A binder for the DUF3846 domain-containing protein from Streptomyces faced a mixed chemical problem. The site combined aromatic and aliphatic side chains, many on β-strands, with charged groups and loop backbone. Covering such a surface means burying its nonpolar parts while compensating polar groups for the water they lose.

Target sequence: MSFDIFVCRFENGEPAALDMSAAHEVLGPHVVARDPETNFLLVRTAEREEAGVYFNNPTGITFNRFGGDGIMDLLAVLLRRLDAVLVVPGGPTVIQRDEDQELLPAALRDEWPVVVARTGAEIDRAIRAS

Starting antibody Fv: VH: QVQLVQSGAEVKKPGASVKVSCKASGYTFTLYIIHWVRQAPGQGLEWVGWIDPLLYITFYAQKFRGRVTMTRDTSISTAYMELSRLRSDDTAVYYCARSPFNSRSGSYPFDPWGRGTLVTVSS VL: QAVLTQPPSVSGAPGQRVTISCTGSSSNIGDGYDVHWYQQLPGTAPKLLIYEDNKRASGVPDRFSGSKSGTSASLAITGLQAEDEADYYCQSRDSSTSAQVFGGGTQLTVL

Structure prediction before any mutation:
Amino acid sequence: MSFDIFVCRFENGEPAALDMSAAHEVLGPHVVARDPETNFLLVRTAEREEAGVYFNNPTGITFNRFGGDGIMDLLAVLLRRLDAVLVVPGGPTVIQRDEDQELLPAALRDEWPVVVARTGAEIDRAIRAS
Amino acid sequence: QVQLVQSGAEVKKPGASVKVSCKASGYTFTLYIIHWVRQAPGQGLEWVGWIDPLLYITFYAQKFRGRVTMTRDTSISTAYMELSRLRSDDTAVYYCARSPFNSRSGSYPFDPWGRGTLVTVSS
Amino acid sequence: QAVLTQPPSVSGAPGQRVTISCTGSSSNIGDGYDVHWYQQLPGTAPKLLIYEDNKRASGVPDRFSGSKSGTSASLAITGLQAEDEADYYCQSRDSSTSAQVFGGGTQLTVL
Repeated sequence: MSFDIFVCRFENGEPAALDMSAAHEVLGPHVVARDPETNFLLVRTAEREEAGVYFNNPTGITFNRFGGDGIMDLLAVLLRRLDAVLVVPGGPTVIQRDEDQELLPAALRDEWPVVVARTGAEIDRAIRAS
Repeated sequence: QVQLVQSGAEVKKPGASVKVSCKASGYTFTLYIIHWVRQAPGQGLEWVGWIDPLLYITFYAQKFRGRVTMTRDTSISTAYMELSRLRSDDTAVYYCARSPFNSRSGSYPFDPWGRGTLVTVSS
Repeated sequence: QAVLTQPPSVSGAPGQRVTISCTGSSSNIGDGYDVHWYQQLPGTAPKLLIYEDNKRASGVPDRFSGSKSGTSASLAITGLQAEDEADYYCQSRDSSTSAQVFGGGTQLTVL
């Protein structure tokens, strides 16, 4: 069983568009299947770790069925390239710099922990923490 | 009281578009997901998609991609579903429903539901 | 057709026990996703009855219960009453599509 996590960007507490071209550049080398009708990519690492990736709308990318150190490393690269945050439902919200807290909607900051994490290992640890 | 109040019934011709609204009250609108579910006359429930009003992220069932758009206005706690290029088999009651933003589950329980909006598509 | 399979109808006498099955696959119920159940009275919106396999929603009597095993789930109604006559739907998630999915519905008749 897997759950969804979301790559998002915010400006002044509001959702902001992601650079989807940059997202495809980061993910492209790892794509093993795609469905353009659902804007879906299946990505796989050299060690055969996988994730489903959905490009829902201009402000968000959804990851599901994800796991493994290589997928977490890819996610870390993606977050840096997009200048994005990771939202885990029910918490935490993962940001790359302490000052990025100022960009988050108040509801998101107030309801769930905010954690700074930059590497795949740090992000994985943040996701696993309650 | 937690409520979802939907807009009134619509009659449309094939090829037109319809936009249904769902106004939330009694809870913090941005902390819950809004789903849309339809039911054709005498038929079962069919999931259309969801919108997260806080993140402004949407997810549509494959059948509706390219024809459905879900939006929201957080200032009035209202979600919208627009369905374009209508066909006669889009005739259905369209429900909005709330679900929690589950941290570790991808299967969402729907509570409450709106009363539904009948959309009739006929020539 | 519906991703989750339910019998089209079931019936029982007042006071009896009925069960309604919800059969999925390894990509939904068998992948460990929660099953939820809804009651739909004629002319009304569905109402949440059971969530997370076996938890009753607020105000739902003890005579309603849910269970899940393998790729299937079941709703049980004991002490059947006339007001239980309704359509019942199961719902879960399918991992292959990441969609929320419903059963086809079961019409319960109380004889």

All structures and binding outcomes described here were computed, and none was tested by experiment. Numbering is sequential along each chain and follows no antibody scheme. Binder residues are marked heavy or light, and unmarked residues belong to the target. Each mutant was made from the best design so far, called the template.

## Heavy R104F

Heavy R104, in CDR-H3, lay against F3 and hydrogen-bonded to the backbone of G91 and I127. Bearing phenylalanine here, the antibody was predicted to bind less strongly, and the template was kept. The ring rested on G90 and made none of the former contacts. Phenylalanine has no side-chain donor for backbone carbonyls, which probably explained the loss.

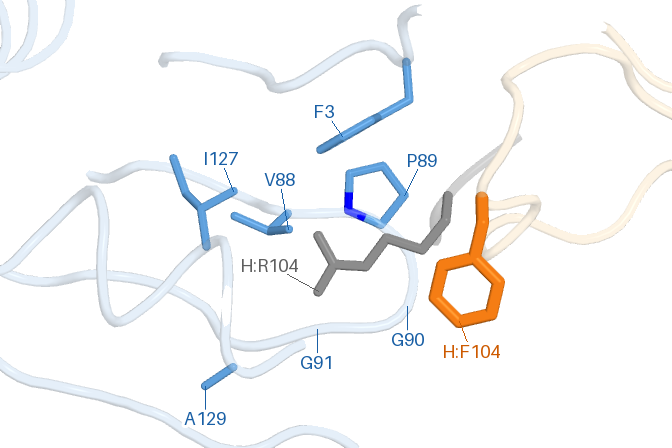
Heavy R104F near F3, G90, G91 and I127, with the old side chain gray, the new one orange and target residues blue. Throughout, dashed lines are the polar contacts of just the one model drawn; a bond that most other predictions lack is treated as absent in the text.

## Light D31V

Light D31, in CDR-L1, only grazed M1. Its swap to valine brought no appreciable change in predicted binding and was not retained. The valine made no lasting contact, and heavy R65 lost a hydrogen bond to the T38 backbone. Neither interaction appeared to matter much.

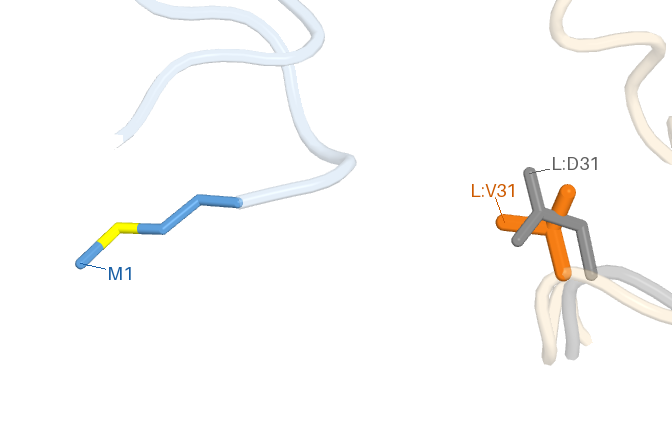
Light D31V beside M1 of the target.

## Heavy P109L

Heavy P109, in CDR-H3, had no stable contact with the target. The leucine mutant was modelled as better than the template and replaced it. Leucine also stayed clear of the target, but heavy F101 gained a backbone-to-backbone hydrogen bond with G90 and light S98 gained a hydrogen bond to Y54, while heavy R65 lost its bond to T38. The benefit was presumably indirect: removing the constraint of the proline ring may have let the loop settle more favorably.

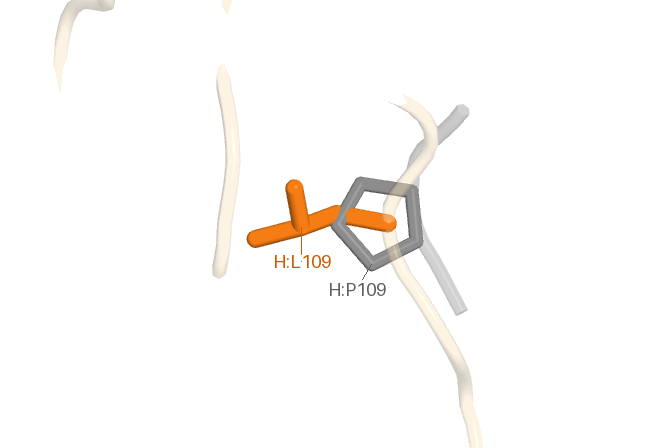
Heavy P109L, with no target residue near enough to be drawn.

## Heavy S105M

Heavy S105 brushed M1, S2 and F3 at the target's N-terminus. Against the template, methionine was predicted to make a poorer binder, and it was set aside. It barely reached M1, and although heavy N102 now touched G90, both hydrogen bonds gained with heavy P109L disappeared. The longer side chain may have shifted CDR-H3.

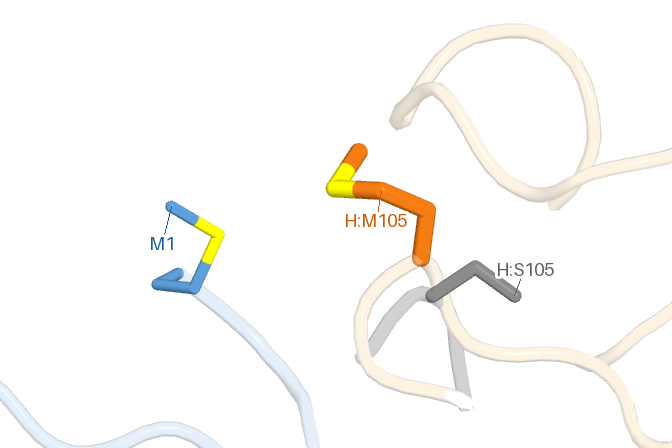
Heavy S105M beside M1.

## Light Y33A

Light Y33 rested on M1 and hydrogen-bonded to the S2 backbone. Truncation to alanine left computed binding about the same, so the template stood. Alanine made no persistent contact. Heavy I57, F59 and F101 gained packing against C8, T62 and V88, respectively, while heavy L55 lost F6, and the hydrogen bonds from light D31 to M1 and light S98 to Y54 lapsed. Either these changes balanced or the N-terminal contacts contributed little.

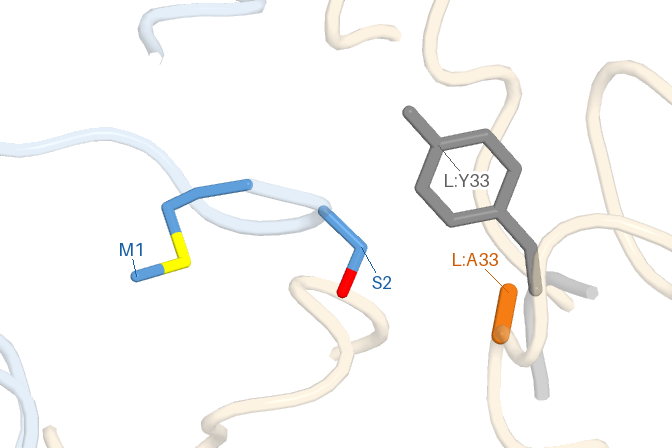
Light Y33A with M1 and S2.

## Light S98N

Light S98, in CDR-L3, touched Y54 and hydrogen-bonded to both Y54 and N64. With asparagine in its place, the antibody was predicted to bind more strongly, and this mutant became the template. The amide kept the Y54 packing and the N64 bond, though not the Y54 bond. New hydrogen bonds joined heavy Q62 to E37 and heavy S105 to S2, while other contacts were lost, including the heavy T58 bond to N56. Asparagine may have fitted this polar spot better, but the scattered changes left the cause uncertain.

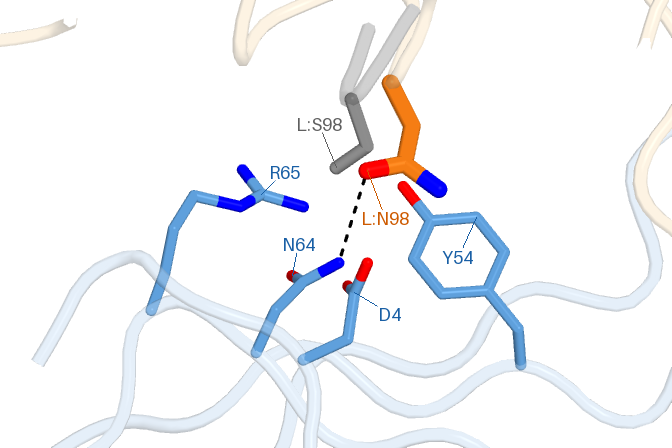
Light S98N among D4, Y54, N64 and R65 of the target.

## Heavy D52N/light A99D

Neither heavy D52 nor light A99 contacted the target steadily. The paired swap, which removed a negative charge from CDR-H2 and added one to CDR-L3, was a predicted improvement and was carried forward. Neither new residue engaged the target, heavy L54 lost contact with A107, and heavy T58 lost hydrogen bonds to N57. The contacts did not explain the gain, and neither swap could be credited alone.

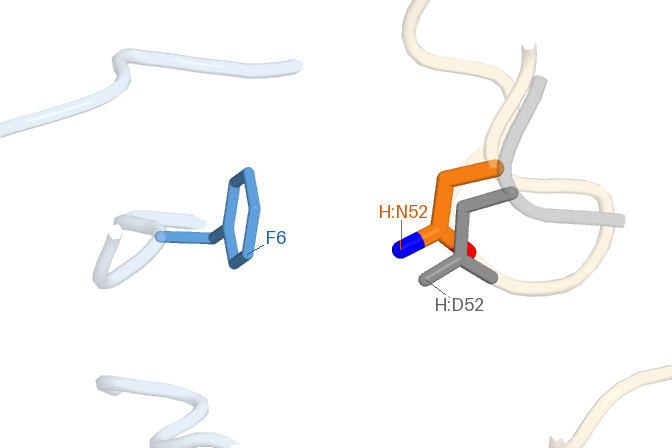
Heavy D52N near F6.

## Heavy L54D/F101W

Heavy L54 lay against P105 and L108, while heavy F101 sat among F6, V87, P89 and W112 and bonded to G90 through its backbone. Relative to the template, the double mutant was computed to be far worse and was discarded. The aspartate retained only P105. The tryptophan touched V87, L108 and W112 but lost F6, P89 and the G90 bond, and heavy R104 lost a hydrogen bond to S130. A charge on a nonpolar patch, an oversized ring, or both could have been responsible.

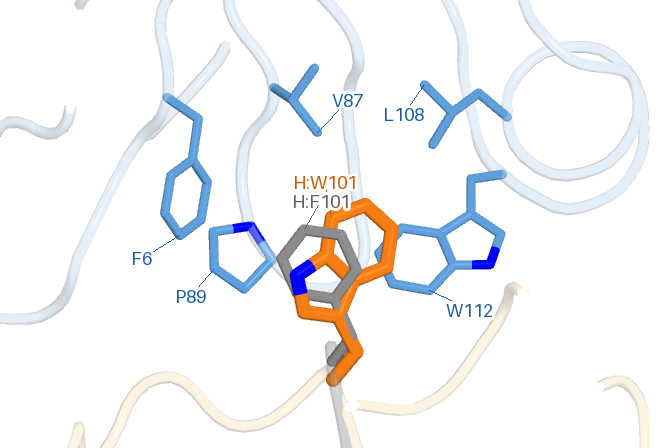
Heavy F101W among F6, V87, P89, L108 and W112.

## Light N98Y

Light N98 packed against Y54 and hydrogen-bonded to N64. Tyrosine was predicted to leave the antibody a poorer binder, so asparagine stayed. The ring contacted F40, G52, N64 and R65 of the target, and light Y33 and heavy R65 also gained interactions, but the Y54 packing and N64 bond were gone. Serine and asparagine had both supplied these, suggesting that they were worth more than broader contact.

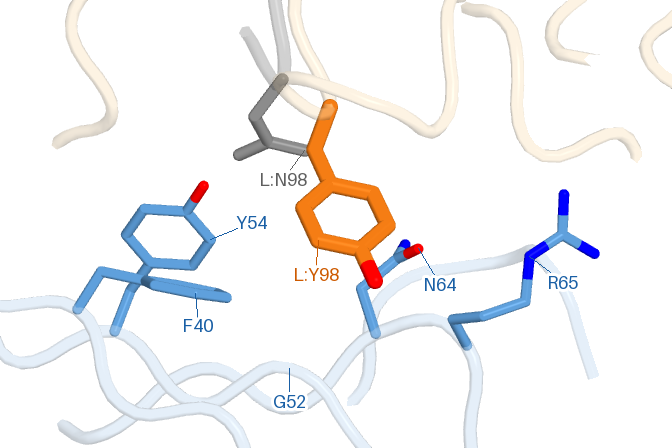
Light N98Y with target residues F40, G52, Y54, N64 and R65.

## Light D31L

In this template, light D31 had no steady partner on the target. Leucine left predicted binding essentially unchanged and was not adopted. It found no partner either, although heavy F59 gained contact with N56 and heavy S105 a hydrogen bond to S2. Together with the valine mutant, this suggested a tolerant, peripheral position.

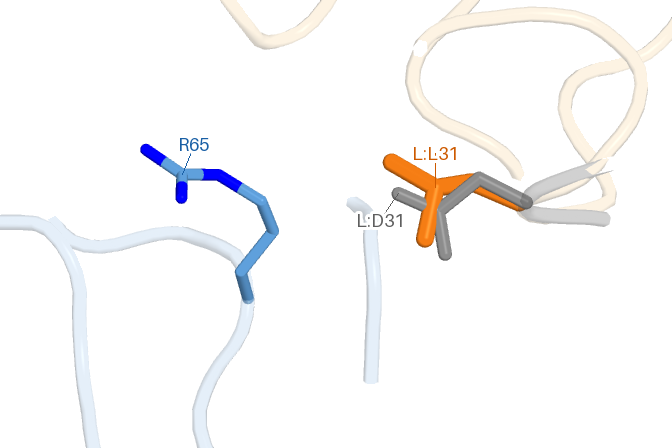
Light D31L near the target's R65.

## Heavy L54V/Y56S

Heavy L54 contacted P105 and L108, whereas heavy Y56 only skimmed P15 and T59. Carrying both swaps, the antibody was expected to bind about as strongly as the template, which was retained. Valine preserved both contacts, and serine remained as marginal as tyrosine. A smaller aliphatic group apparently sufficed at heavy 54, and the ring at heavy 56 seemed dispensable, although neither swap was examined alone.

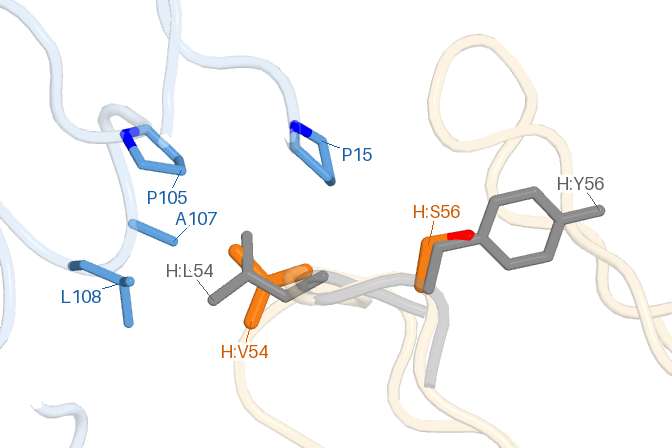
Heavy L54V/Y56S with P15, P105, A107 and L108.

## Heavy L55W

Heavy L55, in CDR-H2, nestled against F6, C8, F10 and V87. The swap to tryptophan was a large predicted regression and was rejected. Tryptophan kept all these partners and added L108 and a backbone hydrogen bond to T59, so lost contacts could not account for the result. The indole may have been too bulky to sit in this hydrophobic patch without strain.

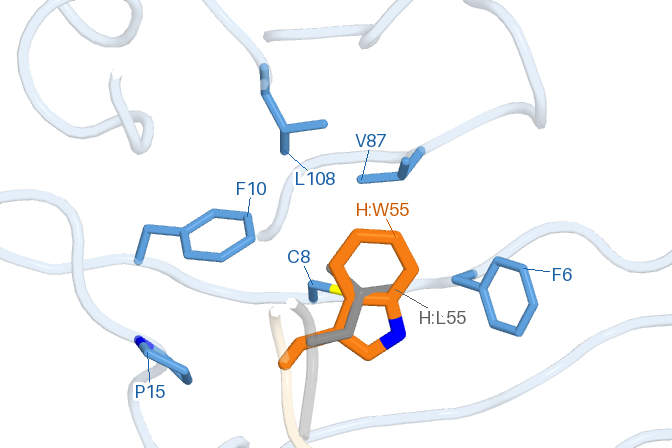
Heavy L55W among F6, C8, F10, P15, V87 and L108.

## Heavy R104D

By this stage, heavy R104 lay against F3 and hydrogen-bonded to S130 and the backbone of P89, G91 and I127. The aspartate mutant was modelled as worse than the template and was dropped. It held no stable contact. Being short and negatively charged, aspartate was probably ill suited to backbone carbonyls, and like phenylalanine it offered them no donor.

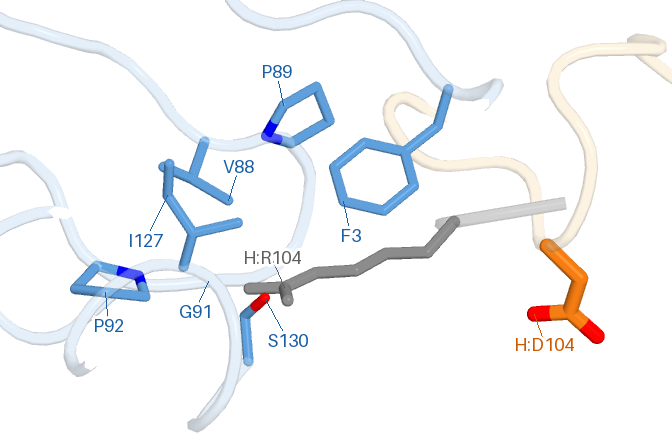
Heavy R104D with F3, P89, G91, I127 and S130.

## Heavy R104S/Y108R

Heavy R104 held the same network, and heavy Y108 hydrogen-bonded to D4. Together, the swaps were predicted to make a far poorer binder, leaving the template in place. Serine made no lasting contact, and the new arginine scarcely reached D4. Heavy F101 lost its F6 packing and G90 bond, while heavy N102 came against G90. The disturbance seemed to spread through CDR-H3, but the share of each swap could not be separated.

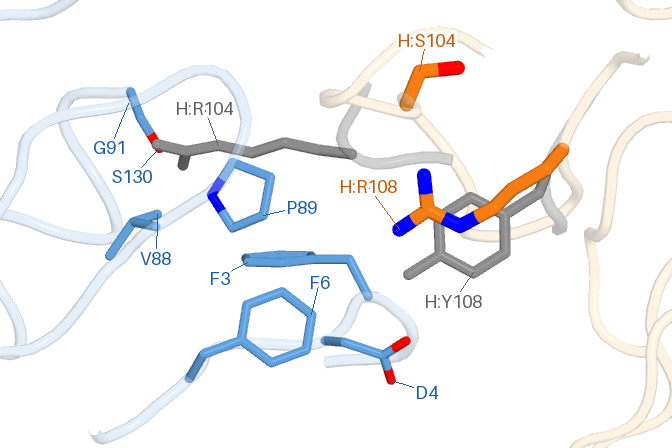
Heavy R104S/Y108R with F3, D4, F6, P89, G91 and S130.

## The resulting design

The best design combined heavy D52N/P109L with light S98N/A99D. It was predicted to bind far better than the starting antibody, and its interface was modelled with confidence.

Final sequence: VH: QVQLVQSGAEVKKPGASVKVSCKASGYTFTLYIIHWVRQAPGQGLEWVGWINPLLYITFYAQKFRGRVTMTRDTSISTAYMELSRLRSDDTAVYYCARSPFNSRSGSYLFDPWGRGTLVTVSS VL: QAVLTQPPSVSGAPGQRVTISCTGSSSNIGDGYDVHWYQQLPGTAPKLLIYEDNKRASGVPDRFSGSKSGTSASLAITGLQAEDEADYYCQSRDSSTNDQVFGGGTQLTVL

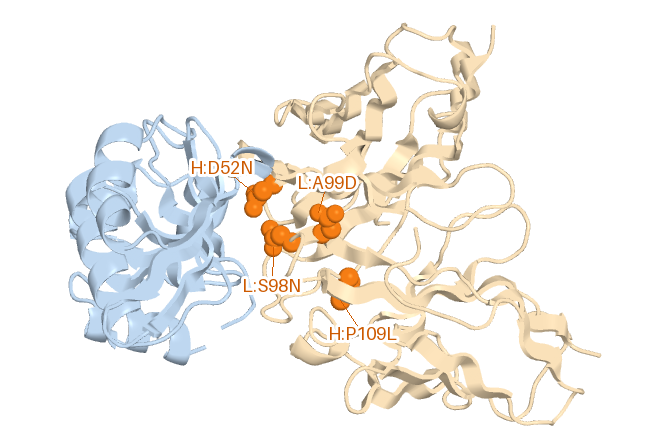
The final complex, with the target pale blue, the binder pale orange and side chains that differ from the start as orange spheres.

The predictions favored a hydrophobic center of moderate bulk: leucine at heavy 55 against F6, C8, F10 and V87, and phenylalanine at heavy 101 against F6, V87, P89 and W112, with its backbone bonded to G90. Leucine or valine suited heavy 54, although heavy 54 and 101 were varied only in double mutants. Heavy L31, W50, I57 and F59 added packing and light R93 formed a salt bridge with D4, but these were never varied.

Around that center, the models preferred hydrogen-bonding side chains: arginine at heavy 104 for the backbone of P89, G91 and I127, and asparagine at light 98 beside Y54 and N64. They also rewarded swaps without direct contact, namely heavy P109L and the heavy D52N/light A99D pair, while the CDR-L1 swaps made little difference. The predictions argued against replacing heavy R104, against combining a charge at heavy 54 with a larger ring at heavy 101, and against bulky side chains at heavy 55, heavy 105 or light 98, even where these touched more of the target.